User: The target is a GPW/gp25 family protein from Enterobacter.

Target sequence: MTISLLHRLKNKGDSPRNTHTEYKESVCALFVDLCLLFSSRPLLPEDNKFPSLEKSVLNYGIRIIQDSMIKESKELMTEKLAKNIVQALYLYERRLSNITISRYNVTAEKISYRVDGLFNGNPLVFIVSWETSVSSYSLDAIL

Starting minibinder sequence: DDDADSEEAREFRRRLRRIMRRIRRNRRQLSRRTLRSIRRAFKYVVRDAGMSSDEFQRELDEFFDELISQ

Folding the sequences together gives this model.
Amino acid sequence: MTISLLHRLKNKGDSPRNTHTEYKESVCALFVDLCLLFSSRPLLPEDNKFPSLEKSVLNYGIRIIQDSMIKESKELMTEKLAKNIVQALYLYERRLSNITISRYNVTAEKISYRVDGLFNGNPLVFIVSWETSVSSYSLDAIL
Amino acid sequence: DDDADSEEAREFRRRLRRIMRRIRRNRRQLSRRTLRSIRRAFKYVVRDAGMSSDEFQRELDEFFDELISQ
């Protein structure tokens, strides 16, 4: 069973009603920011030699997989995508902590990952998918 | 329905409209599929919060329909 960002929006926190509404709004803002991150690509090369640029806007986004790696090994591609996702979250989504990633579903056309983390101390889970045919990431609201 | 025009409900809608403006500013970076996912999250939050009017629901629908049709 998949636990999604939308499922977390259902959960009532320990907070008063106004704080509960503010939490849901902040999760919506986070979801939009995640969508933007996953829709963007770094301009800097992966072997960038200038450490001061690593956390800059020039490095914002999620790296895609090179065509040569796609042909070499599905397992290597799946592992590299997961690393790219976690690295970008670590650099650009400071509201999430304790980030872990695991495979959710792998098919010929789509690789889905479950991402677990803490958002303002609260457990949060979302699904991110890589669609091979269009070489892009997407965030899915779970069924 | 009485709570739909409360100060709390107006502030809730104001905050969501700020996020909607951010989505519009970044429209070119967002695919139609991503916009549908964002729409689903917004509709869920609005329904669960119970602080929305029928008019705000239509405002959300029109906003996302416009962006997705681009």

Advisor: All structures here are modeled, so every effect on binding is a prediction rather than a measurement.

User: What happens with R to G at position 33, S to E at 37 and V to P at 45, all in the binder's second helix?

Advisor: The starting design has no reliable docking position, so these residues have no known partners. Predicted affinity falls, though the comparison is uncertain because the mutant cannot be placed either. Glycine and proline may weaken the helix, but the three effects cannot be separated.

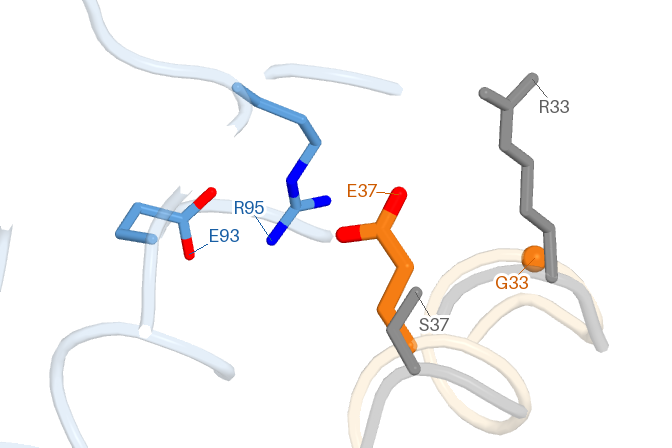
S to E at 37 and R to G at 33 near target E93 and R95, with the parent overlaid on the mutant's pose, old side chains gray, new ones orange and target residues blue. Only one of the repeated predictions is pictured each time, with dashes for its possible hydrogen bonds; a bond that most other predictions lack is treated as absent in the text.

User: How about R to Y at position 22, in the first helix?

Advisor: R22 has no dependable contacts in this parent. Trading its positive charge for an aromatic ring is expected to reduce affinity. The pose stays uncertain and offers no explanation.

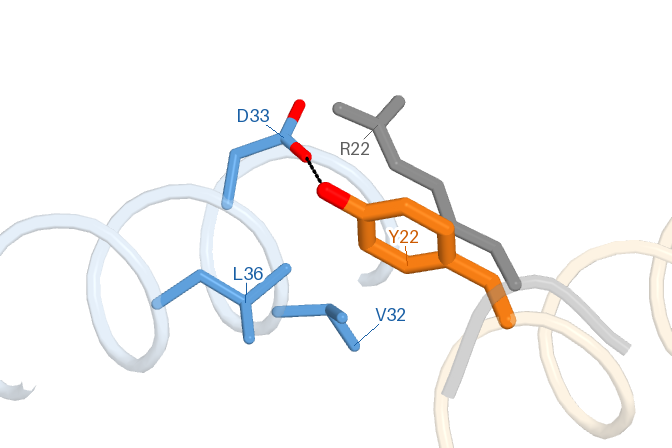
R to Y at 22, with target V32, D33 and L36.

User: And R to H at position 15, in the same helix?

Advisor: R15 likewise has no established partner. Predicted affinity decreases, again without a trustworthy complex. Histidine is shorter and mostly uncharged, but whether that matters is unclear.

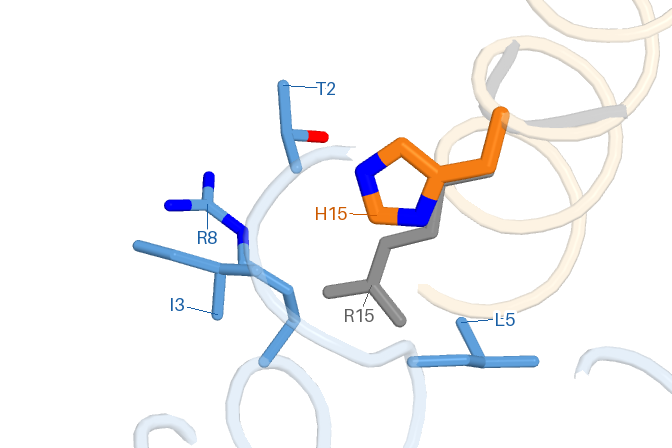
R to H at 15 near target T2, I3, L5 and R8, with the parent overlaid on the mutant's pose.

User: What does L to Y at position 30 do?

Advisor: L30 sits in the loop between the first two helices, with its contacts unresolved. The bulkier tyrosine is expected to reduce affinity. Neither design docks convincingly, so the cause is unknown.

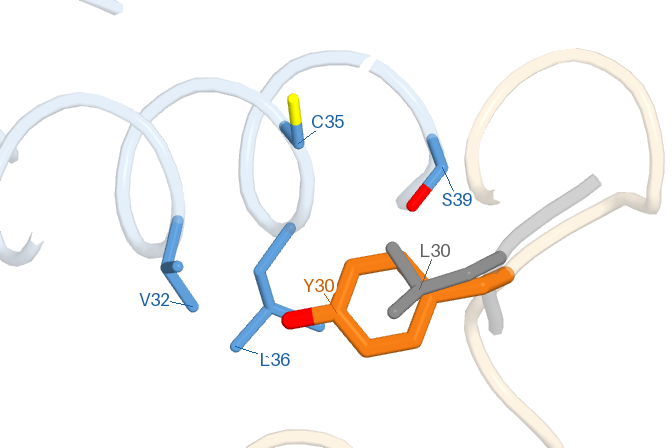
L to Y at 30, with target V32, C35, L36 and S39.

User: What about Y to A at position 44?

Advisor: Y44, in the second helix, has no assignable contacts. With its ring removed, predicted affinity falls. Lost packing surface is a possibility, but there is no credible pose to confirm it.

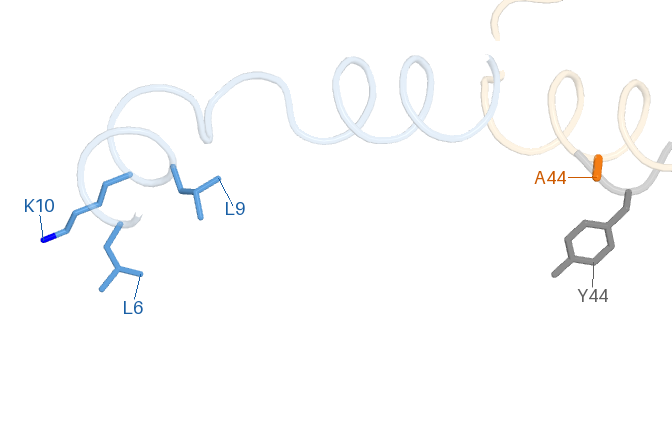
Y to A at 44, with target L6, L9 and K10.

User: Back in the loop, what about L to K at position 30?

Advisor: The parent is still the starting design, so L30's partners remain undefined. Predicted affinity decreases with lysine, as with tyrosine. The mutant's placement is too doubtful to say why.

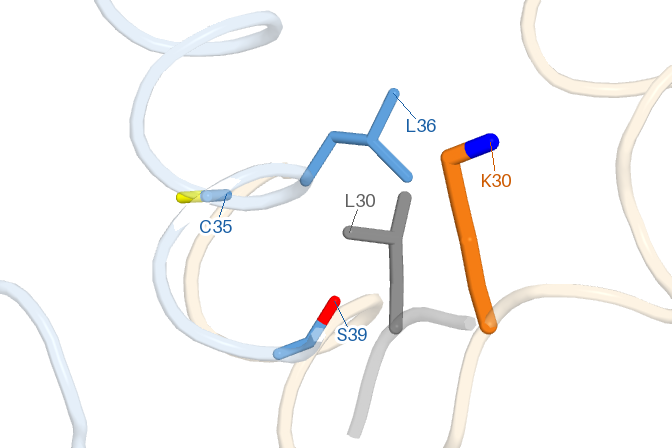
L to K at 30, with target C35, L36 and S39.

User: What comes of A to V at position 49?

Advisor: A49 lies at the end of the second helix, also without known contacts. Predicted affinity rises, and this mutant becomes the parent. The binder now has a credible pose, with V49 resting against target T21. Valine's two extra methyl groups probably help seat this end of the helix.

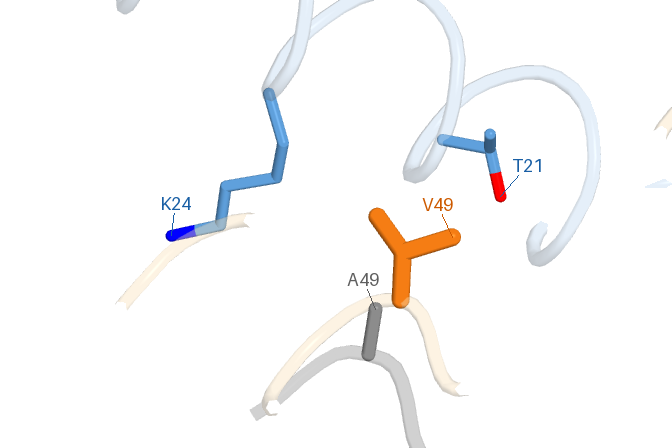
A to V at 49, with target T21 and K24.

User: On that parent, what about L to M at position 16?

Advisor: L16, in the first helix, makes no consistent contact with the target. The mutation is expected to reduce affinity, and the pose becomes uncertain again. The contacts do not explain this.

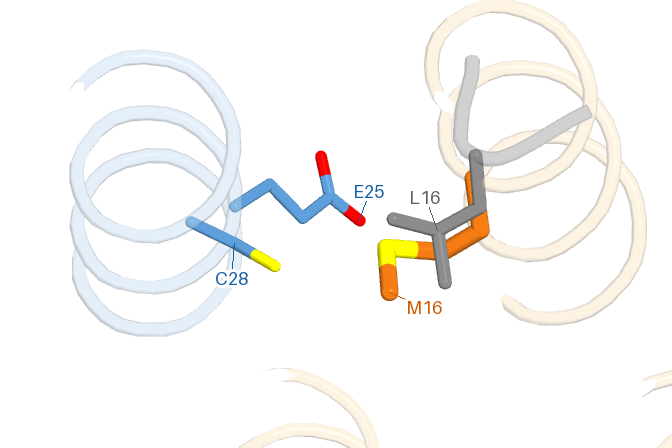
L to M at 16, with target E25 and C28.

User: Suppose we combine N to I at position 26, I to Y at 38 and D to L at 48.

Advisor: In the first helix, N26 touches target L36. In the second, I38 packs against target F31, V32 and C35, while D48 hydrogen-bonds to target H20 and lies against K24. Predicted affinity falls sharply, and no reliable pose remains. Tyrosine may crowd the hydrophobic patch, and leucine cannot make aspartate's hydrogen bond, but no single mutation can be blamed.

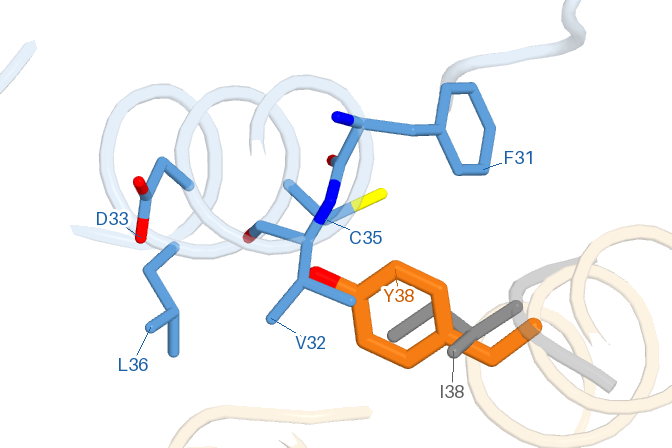
I to Y at 38 near target F31, V32, D33, C35 and L36, with the mutant overlaid on the parent's pose.

User: What about A to L at position 41?

Advisor: A41, midway along the second helix, touches only target F31. Predicted affinity increases greatly, making this the new parent. L41 keeps F31 and reaches target L6 and C28, while binder L16 also comes against C28. Leucine likely fills a hydrophobic space that alanine leaves mostly empty.

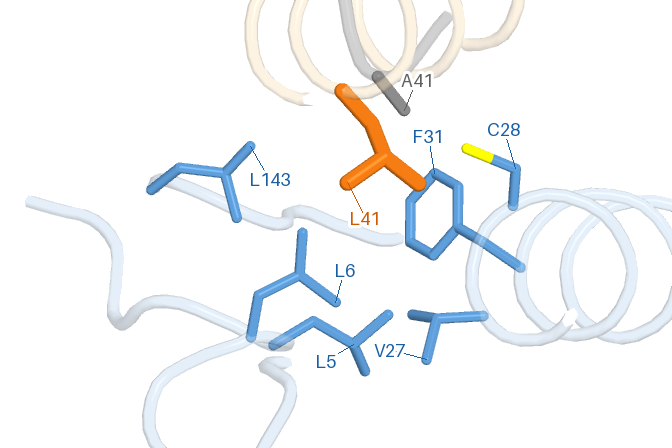
A to L at 41, with target L5, L6, V27, C28, F31 and L143.

User: How does the binder fare with F to K at position 12, L to K at 16 and L to I at 41?

Advisor: In the first helix, F12 rests on target T21 and E25, and L16 on C28. L41 contacts target L6, C28 and F31. Together the mutations are expected to reduce affinity severely, and the binder loses its defined placement. The lysines put charge where nonpolar groups pack, and isoleucine branches closer to the backbone, so any of them could contribute.

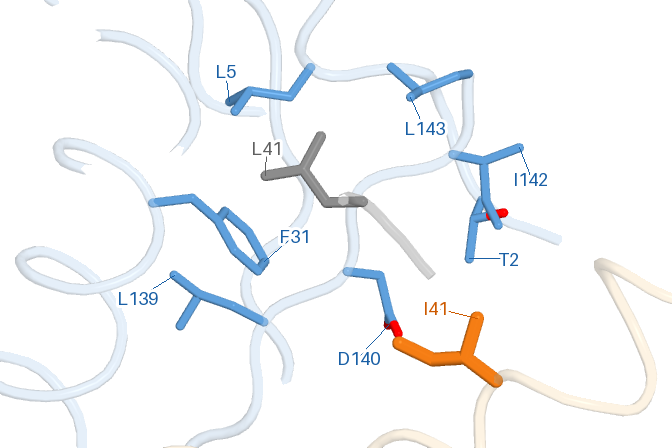
L to I at 41 near target T2, L5, F31, L139, D140, I142 and L143, with the mutant overlaid on the parent's pose.

User: And D to P at position 2, Q to R at 29 and I to M at 38?

Advisor: D2, in the N-terminal tail, has no lasting target contact. Q29 ends the first helix with a backbone hydrogen bond to target S39, and I38 covers target F31, V32 and C35. Predicted affinity is essentially unchanged, so the parent stays. P2 remains free, R29 keeps the bond, and M38 covers the same patch. A backbone bond can survive a side-chain swap, and methionine probably adapts to isoleucine's space.

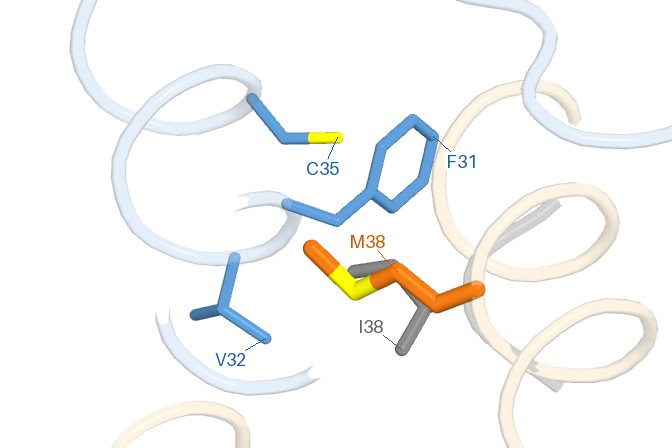
I to M at 38, with target F31, V32 and C35.

User: What does I to F at position 23 do?

Advisor: I23, in the first helix, packs against target V32. Predicted affinity drops steeply, and the mutant has no dependable pose. The rigid ring is probably too large for this spot.

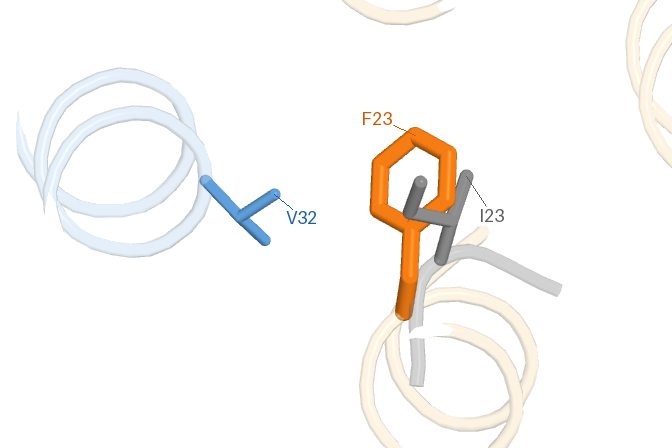
I to F at 23, with target V32.

User: What about L to K at position 30 on the current parent?

Advisor: Here L30 lies against target C35 and L36. Predicted affinity decreases by a wide margin, and the docking becomes unreliable. Lysine likely brings an unpaired charge onto a nonpolar surface. Given the earlier tyrosine result, the site seems to suit a medium-sized aliphatic residue.

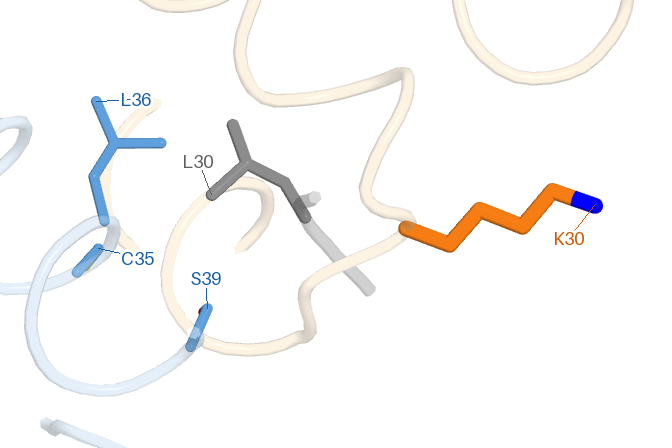
L to K at 30 near target C35, L36 and S39, with the mutant overlaid on the parent's pose.

User: What if we combine L to M at position 16, T to M at 34 and I to M at 38?

Advisor: L16 touches target C28. In the second helix, T34 touches target C35, and I38 sits on F31, V32 and C35. This combination is expected to enhance affinity and becomes the parent. M34 keeps C35 and extends to target F38 and S39, while M38 retains its partners. M16 only grazes target E25 and C28, and binder I19 loses contact with V32. The longer reach at 34 is a plausible reason, but no mutant isolates it.

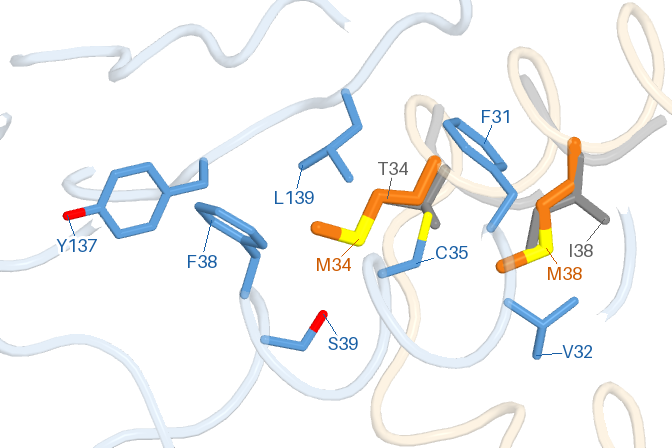
I to M at 38 and T to M at 34, with target F31, V32, C35, F38, S39, Y137 and L139.

User: How about M to L at position 51?

Advisor: M51, in the loop after the second helix, packs against target T21. Predicted affinity holds about level, and the parent is kept. L51 just brushes target R17 and T21, suggesting that this edge accepts either hydrophobic residue.

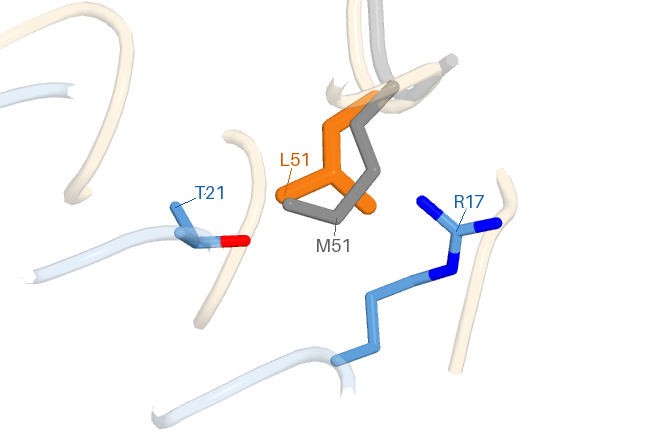
M to L at 51, with target R17 and T21.

User: Which design is best overall?

Advisor: It carries A to V at 49, A to L at 41, L to M at 16, T to M at 34 and I to M at 38. Its predicted affinity is far above the starting design's, and its modeled interface is well defined.

Final sequence: DDDADSEEAREFRRRMRRIMRRIRRNRRQLSRRMLRSMRRLFKYVVRDVGMSSDEFQRELDEFFDELISQ

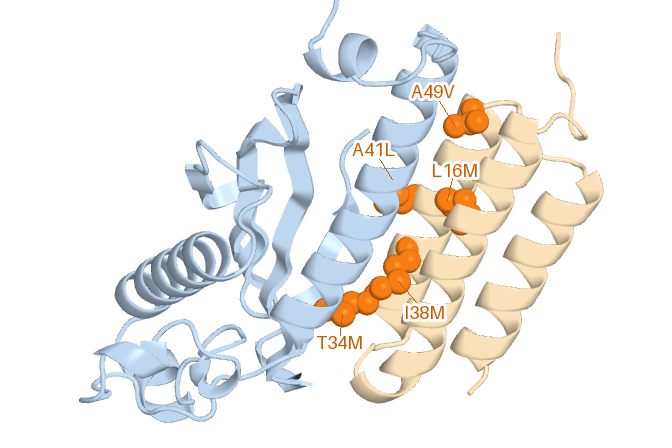
The final complex, with the target pale blue, the binder pale orange and side chains that differ from the start as orange spheres.

User: What does this target want from a binder?

Advisor: The predictions favor hydrophobic coverage of the target helix bearing C28, F31, V32, C35 and L36. The clearest gains come from enlarging binder alanines: leucine at 41, which in the final design meets target C28, F31, A141 and L143, and valine at 49, against T21 and K24. Binder I23 and L30 appear to need their moderate aliphatic size. Position 38 accepts isoleucine or methionine, and methionine at 34 is favored as part of a combination. Binder F12, F42 and V45 add further packing.

Around this core, the model pairs binder R15, R22, R33 and R40 with target E25, D33, E131 and D140, respectively, and binder D48 with target K24. These salt bridges suggest keeping the charges, though none is probed alone in a reliably docked parent.

The predictions disfavor an aromatic ring at 23 and lysine or tyrosine at 30. With less certainty, they also argue against lysines at 12 and 16, tyrosine at 38, and glycine or proline within the second helix.